User: The site on this target, a methylated-DNA--protein-cysteine methyltransferase-related protein from Spirochaetales, features an arginine on a helix, ringed by side chains from a minibinder.

Target: MTELTARIIEEIRAVPPGRVASYGEIARRAGNPRGARQVVRVLHSYSASCNLPWHRILGKDGKIRLPPGGGLEDQAALLSGEGIELKVSRNGEEIRVDMGRYGGITP

Starting binder: MKLSEKFFEFLAERFGTQEAIFMFLYFIEFLSEVTGDESVEIDDFTPEELAKILSGEDFFGGGDEEDEEFAEKLLSAAKEFLEKEIKQ

Backbone model:
């Protein structure tokens, strides 16, 4: 595990239940401001072995990007179970987190 | 069925659902970074447009070399998927 990867893991772990962070925010806090894709690679490689809260990491606009039947409902259920209110579109196919309300990493 | 849903199913059939989740998220972050659009969606593009973006941009991005195989497998699969969609 590289030093950069270890810093990314630490920043992901810093997101407590009931809070969220963007991939870009995690990357910036870890010292690689253009490393949003690297955050996804770290979640892929280490989420299971390190029990990382992958569901708390979203895009900056707060939209759950996974498709219906392809993880959308799973991520939404995990976030809702932590007390996060979800904004659901009229047709029920778009689900968003208010990043202003639930965003930020506090120790 | 939407292009994004077809792509997710293609990835899930090849790699399993959990792998497909991370591959799908990686692809979205790639598109966001290369377009500069934080609200970008796969369904904003035709298969031809996505194939052009893949051929013209740095898919691997910055960071260290950990898990480069993940991005390599995704790139290969995405090219295959899009070639099939274009030939339809």
């Amino acid at each position: 595990m590289t030093e950069l990867t270890a810093r990314i893991i630490e920043e992901i772990r810093a997101v407590p239940p009931g809070r969220v962070a963007s991939y870009g925010e995690i990357a910036r806090r870890a010292g690689n401001p253009r490393g949003a894709r690297q955050v996804v690679r770290v979640l892929h490689s280490y989420s299971a072995s390190c029990n990382l809260p992958w569901h708390r990491i979203l895009g900056k606009d707060g939209k759950i990007r996974l498709p219906p039947g392809g993880g959308l409902e799973d991520q939404a259920a995990l976030l809702s179970g932590e007390g996060i209110e979800l904004k659901v579109s009229r047709n029920g196919e778009e689900i968003r987190v208010d990043m202003g309300r639930y965003g930020g990493i506090t120790p | 069925m939407k292009l994004s849903e077809k792509f997710f199913e293609f990835l899930a059939e090849r790699f399993g659902t959990q792998e497909a989740i991370f591959m799908f998220l990686y692809f979205i972050e790639f598109l966001s970074e290369v377009t500069g659009d934080e609200s970008v969606e796969i369904d904003d593009f035709t298969p031809e447009e996505l194939a052009k973006i893949l051929s013209g941009e740095d898919f691997f991005g910055g960071g260290d070399e950990e898990d480069e195989e993940f991005a390599e497998k995704l790139l290969s699969a995405a090219k295959e998927f899009l070639e099939k969609e274009i030939k339809q």

What kind of evidence do we have?

Expert: All structures and binding effects here are computed, not measured. Each variant changes the parent, the best binder so far, and the contact partners named belong to the target.

User: Binder Glu19 hydrogen-bonds to His44, and Glu66 to Tyr46. How is binding affected by E19S/E66Q?

Expert: It isn't, really, as predicted, so the parent stays. Ser19 keeps the His44 bond. Gln66 gives up Tyr46, which seems dispensable.

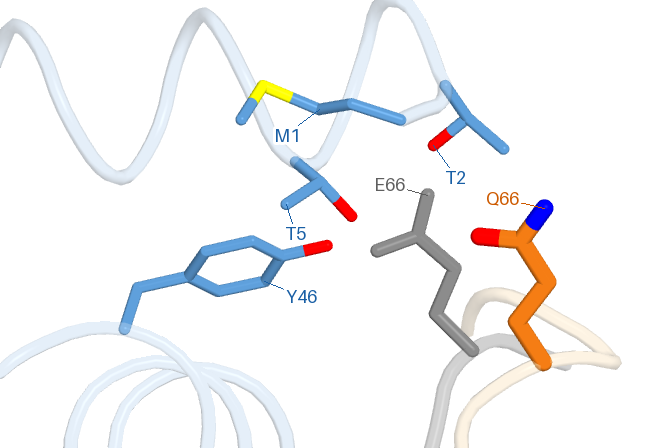
E66Q near target Thr2 and Tyr46, with the old side chain gray, the new orange and target residues blue. These views use one predicted model apiece and draw its polar contacts as dashes; the text follows the consensus of the predictions, so the two can differ.

User: Binder Tyr26 rests against Arg37, Val40 and Arg41, and Glu29 against Tyr23. Would Y26R/E29Q bind better or worse?

Expert: Worse, in the prediction. Gln29 shifts to Arg37 and Val40, while Arg26 brings positive charge beside Arg37, probably causing repulsion.

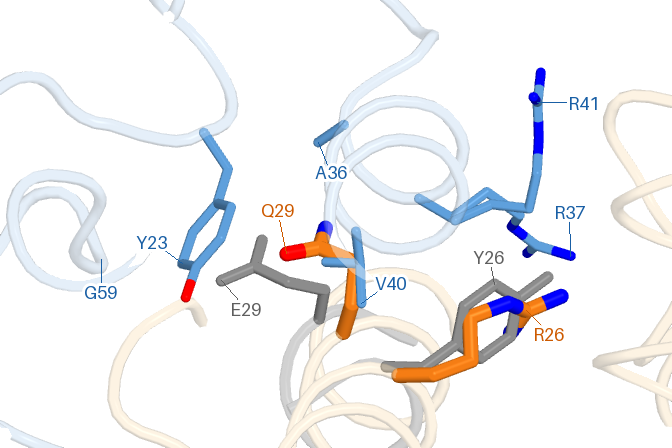
Y26R/E29Q with target Tyr23, Arg37, Val40 and Arg41.

User: Describe the effect of Y26H/S32V/E38D/G61D. Besides Tyr26, this replaces binder Ser32, with no steady contact; Glu38, which binds Lys60 and Arg65; and Gly61, which grazes Arg37.

Expert: Predicted affinity rises, making this the parent. His26 hydrogen-bonds to Arg41, and loop residue Asp61 forms salt bridges with both Arg37 and Arg41. These plausibly outweigh Asp38's lost bonds, though no change is tested alone.

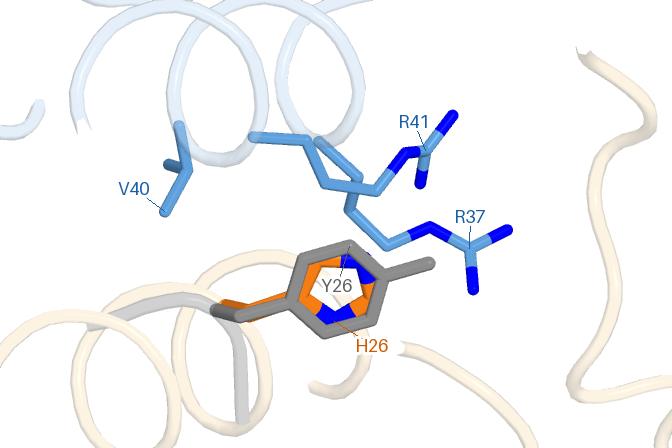
Y26H with target Arg37, Val40 and Arg41.

User: Say whether E5D/I21V/F22Y/D61Y hurts or helps. Binder Glu5 has no steady partner, Ile21 brushes Leu66 and Gly70, Phe22 lies against Leu43 and His44, and Asp61 bridges the arginines.

Expert: It is predicted to hurt. Val21 meets Pro67 and Tyr22 keeps the ring's contacts, but neutral Tyr61 forfeits both salt bridges, a likely cost.

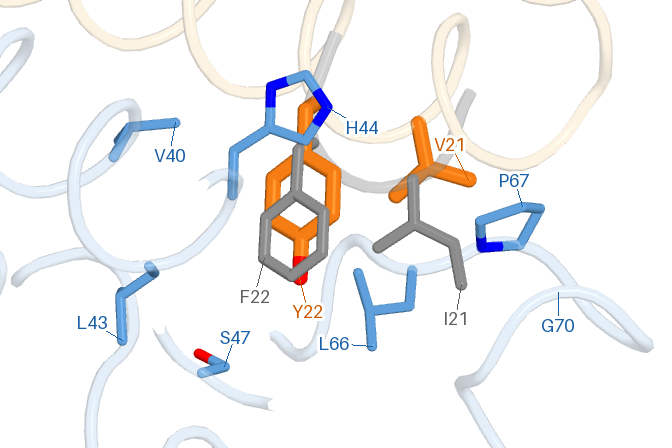
I21V/F22Y with target Leu43, His44, Leu66 and Pro67.

User: Binder Asp67, like Asp61, pairs with Arg41. What does D61E/D67Q do to binding?

Expert: Modelled binding weakens. Glu61 keeps both bridges, but Gln67 loses its own, and binder Glu33 parts from Arg37. Reduced charge pairing may be responsible.

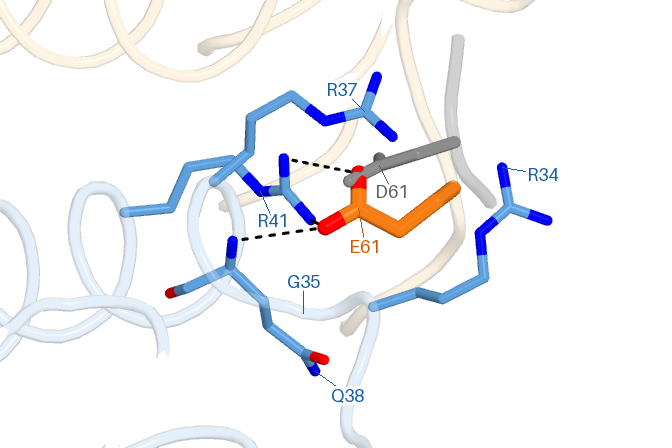
D61E with target Arg37, Gln38 and Arg41.

User: In the parent, Glu33 forms a salt bridge with Arg37, which Asp58 only skims. Is E33Q/D58V better or worse?

Expert: Worse than the parent, computationally. Gln33 offers only a hydrogen bond and Val58 stays peripheral. Removing two negative charges near Arg37 probably weakens the attraction.

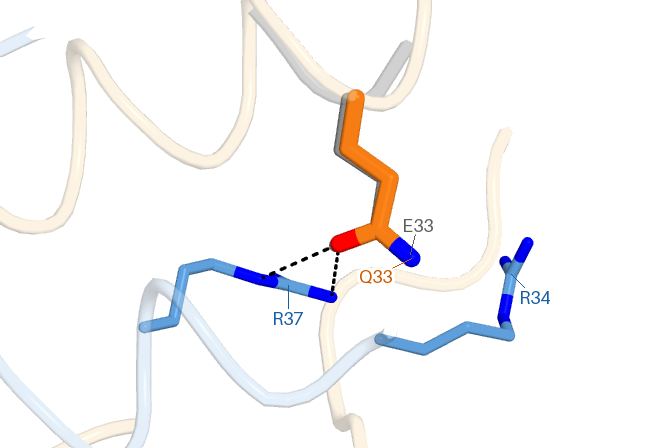
E33Q with target Arg34 and Arg37.

User: How does affinity move with H26F/E33D/E41W/F70N? Binder His26 bonds to Arg41, Glu33 pairs with Arg37, Glu41 pairs with Lys63, and Phe70 leans on Arg41 and His44.

Expert: Predicted affinity holds steady, and the parent stays. Asp33 preserves its bridge, Phe26 adds Val40, and Trp41 spreads from Lys63 to Pro67. That packing may offset the lost polar bonds and Asn70's loss of Arg41.

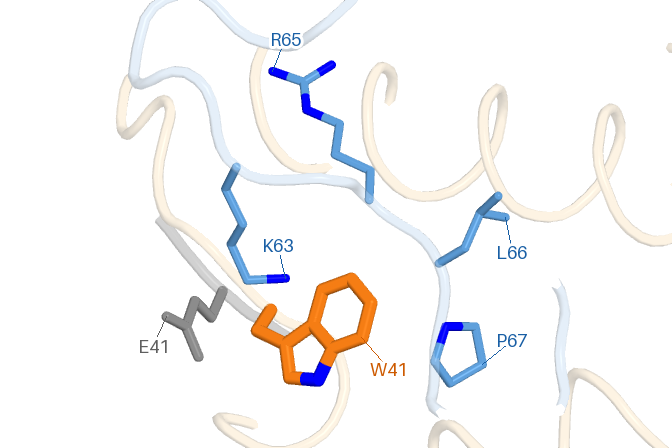
E41W with target Lys63, Arg65, Leu66 and Pro67.

User: Does E19D/E29D/D58S/F70Y help or hurt? Binder Glu19 bonds to His44, Glu29 touches Tyr23, Asp58 skims Arg37, and Phe70 meets Arg41 and His44.

Expert: It hurts predicted binding severely. The complex cannot be modelled reliably, so no contacts explain the drop.

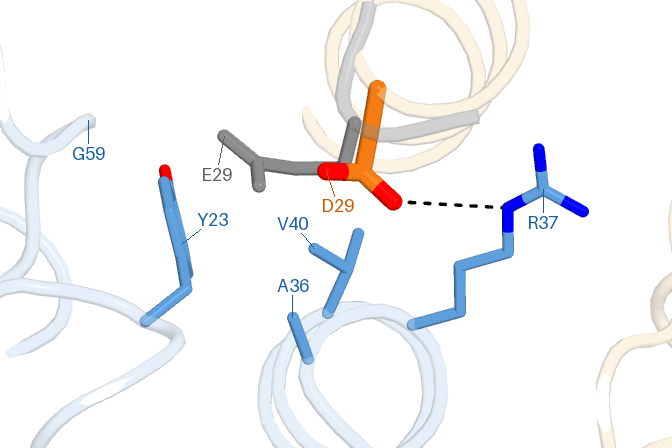
E29D with target Tyr23, Arg37 and Val40.

User: Binder Ile28 lies against Arg65, Val40 bonds to it through the backbone, and Phe15 and Lys79 lack steady contacts. How does F15L/I28S/V40A/K79V affect binding?

Expert: Positively, by prediction, and it becomes the parent. Ser28 recedes from Arg65, Ala40 keeps the backbone bond, and binder Phe24 gains contact with Arg65 and Leu66. Smaller neighbors may let that ring settle, though the other changes could contribute.

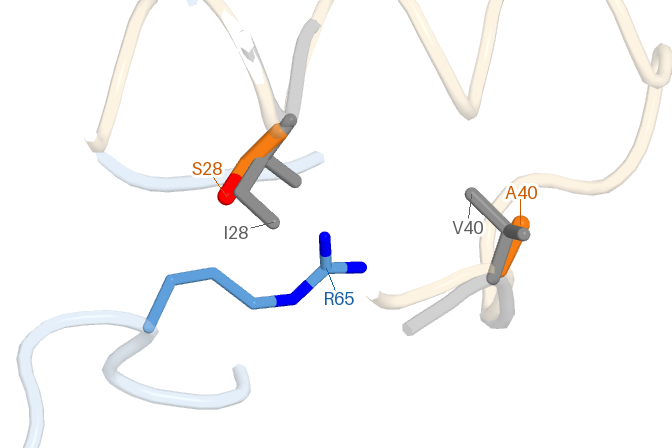
I28S/V40A with target Arg65.

User: Binder Glu19 touches and bonds to His44, while Ala71 has no steady partner. Would E19D/A71L bind better or worse?

Expert: Better, as modelled, so it is the new parent. Asp19 retains the bond, Leu71 just reaches Arg37 and Arg41, and binder Phe22 picks up Trp54. That hydrophobic contact may help, but neither change can be credited alone.

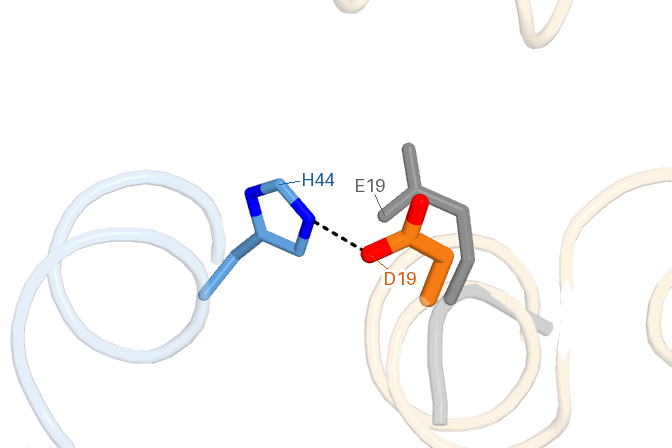
E19D with target His44.

User: Describe what follows K2D/E33R/D58E/F70L. Binder Lys2 pairs with Glu93 and Glu33 with Arg37, Asp58 has a backbone bond to Arg37, and Phe70 meets Arg41 and His44.

Expert: Predicted affinity falls steeply. Leu70 keeps its contacts, but Asp2 and Arg33 now face like charges, and Glu58 and Asp61 lose their bonds to Arg37. Repulsion is the likely cause.

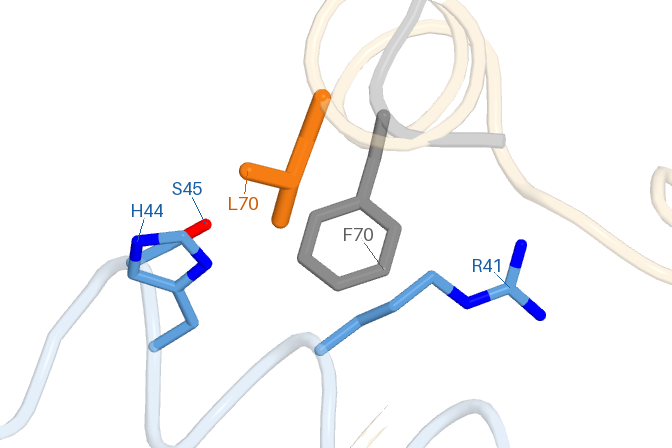
F70L with target Arg41 and His44.

User: Does S28P/A40M/D61E/F70Y hurt or help? Binder Ser28 and Ala40 contact Arg65, Asp61 bridges Arg37 and Arg41, and Phe70 meets Arg41 and His44.

Expert: It is expected to hurt greatly. Met40 loses the backbone bond, Glu61 bridges only Arg37, and Tyr70 bonds to His44 but leaves Arg41. Pro28 may also distort the binder's second helix.

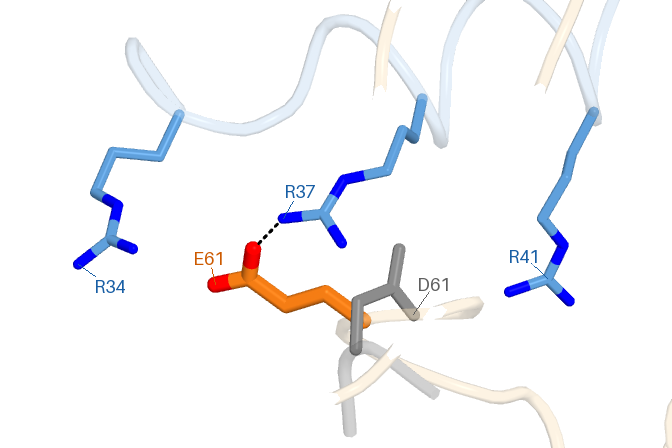
D61E with target Arg37 and Arg41.

User: Binder Phe22 now nestles against Leu43, His44 and Trp54, and Glu33 pairs with Arg37. How does binding respond to F22Y/E33K?

Expert: Very negatively, in the prediction. Tyr22 loses Trp54, and Lys33 replaces attraction to Arg37 with probable repulsion.

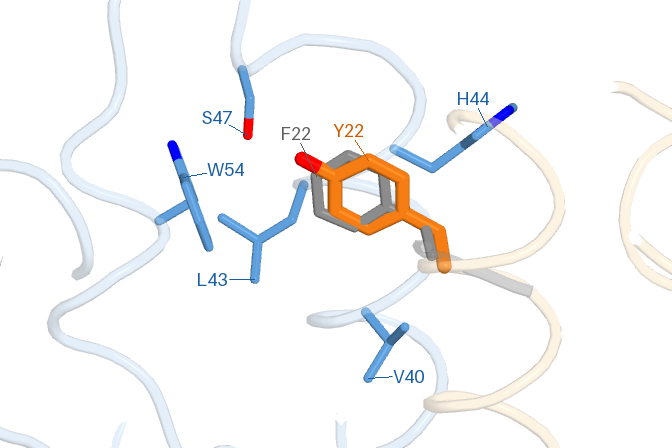
F22Y with target Leu43, His44 and Trp54.

User: Is F22Y/S39L better or worse? It replaces that same ring and binder Ser39, which brushes the target's Asp61 and Arg65.

Expert: Far worse, as computed. Leu39 settles against target Asp61, and Tyr22 again loses Trp54. Every Tyr22 variant so far does worse, suggesting the hydroxyl suits this largely hydrophobic patch poorly, though it never appears alone.

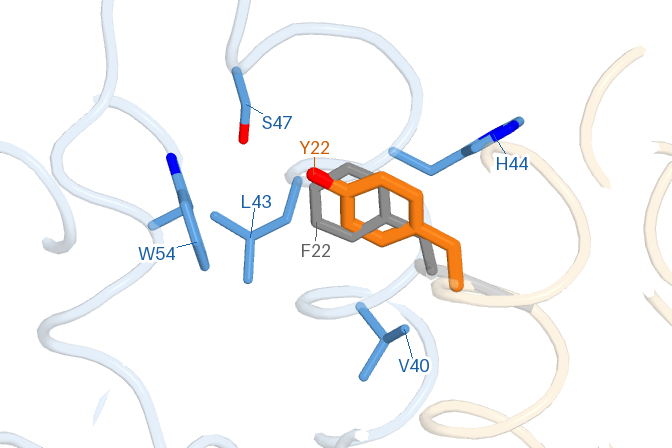
F22Y with target Val40, Leu43, His44 and Trp54.

User: What happens to affinity with E5D/D19S/S39A/F70M? Binder Glu5 rests on Pro68, Asp19 bonds to His44, Ser39 is peripheral, and Phe70 meets Arg41 and His44.

Expert: Predicted affinity falls. Ser19, Ala39 and Met70 keep their partners, while shorter Asp5 hardly reaches Pro68. These small shifts don't clearly explain the drop.

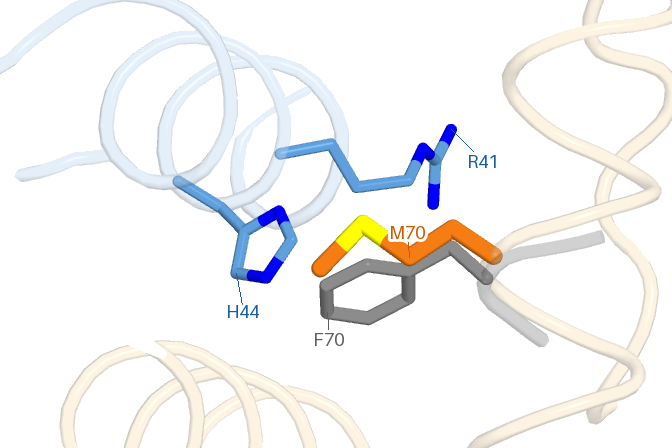
F70M with target Arg41 and His44.

User: Say whether E5Q/E41G helps or hurts, given that binder Glu5 rests on Pro68 and Glu41 pairs with Lys63.

Expert: It hurts modelled binding badly. Gln5 loosens from Pro68, and Gly41 loses the bridge. Since the Trp41 variant tolerated losing that bridge, the missing side chain or a floppier loop may matter more.

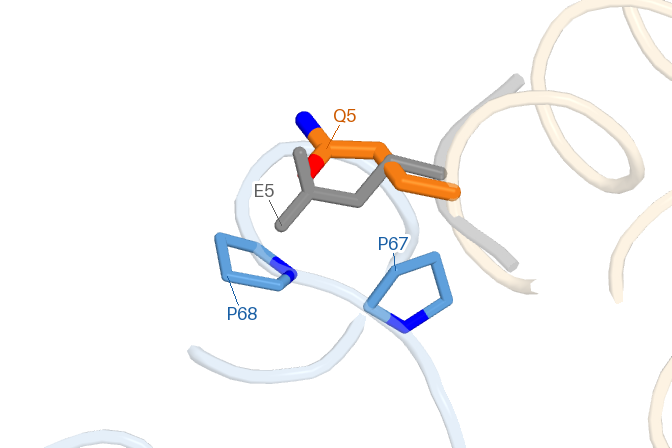
E5Q with target Pro67 and Pro68.

User: Which design comes out best, and what does this target want?

Expert: The best carries Y26H/S32V/E38D/G61D, F15L/I28S/V40A/K79V and E19D/A71L. It is predicted to bind far better than the start, with a confidently modelled interface.

Final binder: MKLSEKFFEFLAERLGTQDAIFMFLHFSEFLVEVTGDDSAEIDDFTPEELAKILSGEDFFDGGDEEDEEFLEKLLSAAVEFLEKEIKQ

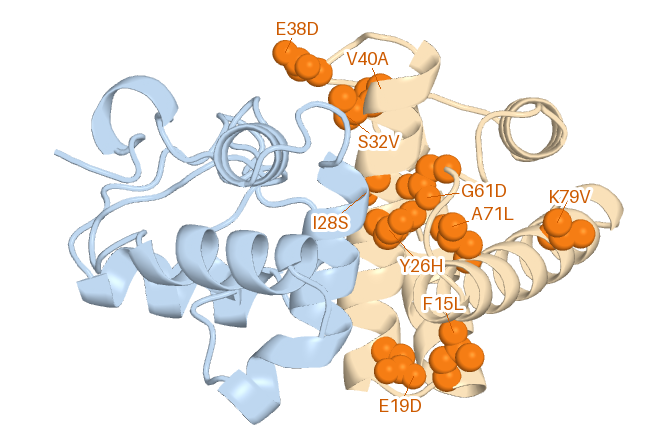
The final complex, target pale blue and binder pale orange, with side chains that differ from the start as orange spheres.

The predictions favor acidic binder residues at 33, 61 and 67 around target Arg37 and Arg41, with a ring such as histidine at 26 and Phe70 alongside. They favor binder Phe22 against Leu43, His44 and Trp54, and hydrophobic Phe8, Ile21, Phe24 and Leu25 along the target's Leu66–Gly70 loop. Small residues at binder 28 and 40 suit Arg65, position 19 offers His44 a hydrogen bond, and binder Lys2, Asp38 and Glu41 pair with Glu93, Lys60 and Lys63.

With the caution that changes always come in groups, the predictions disfavor positive charge at binder 26 or 33, fewer acids near the arginines, tyrosine at 22 or 70, proline at 28 and glycine at 41.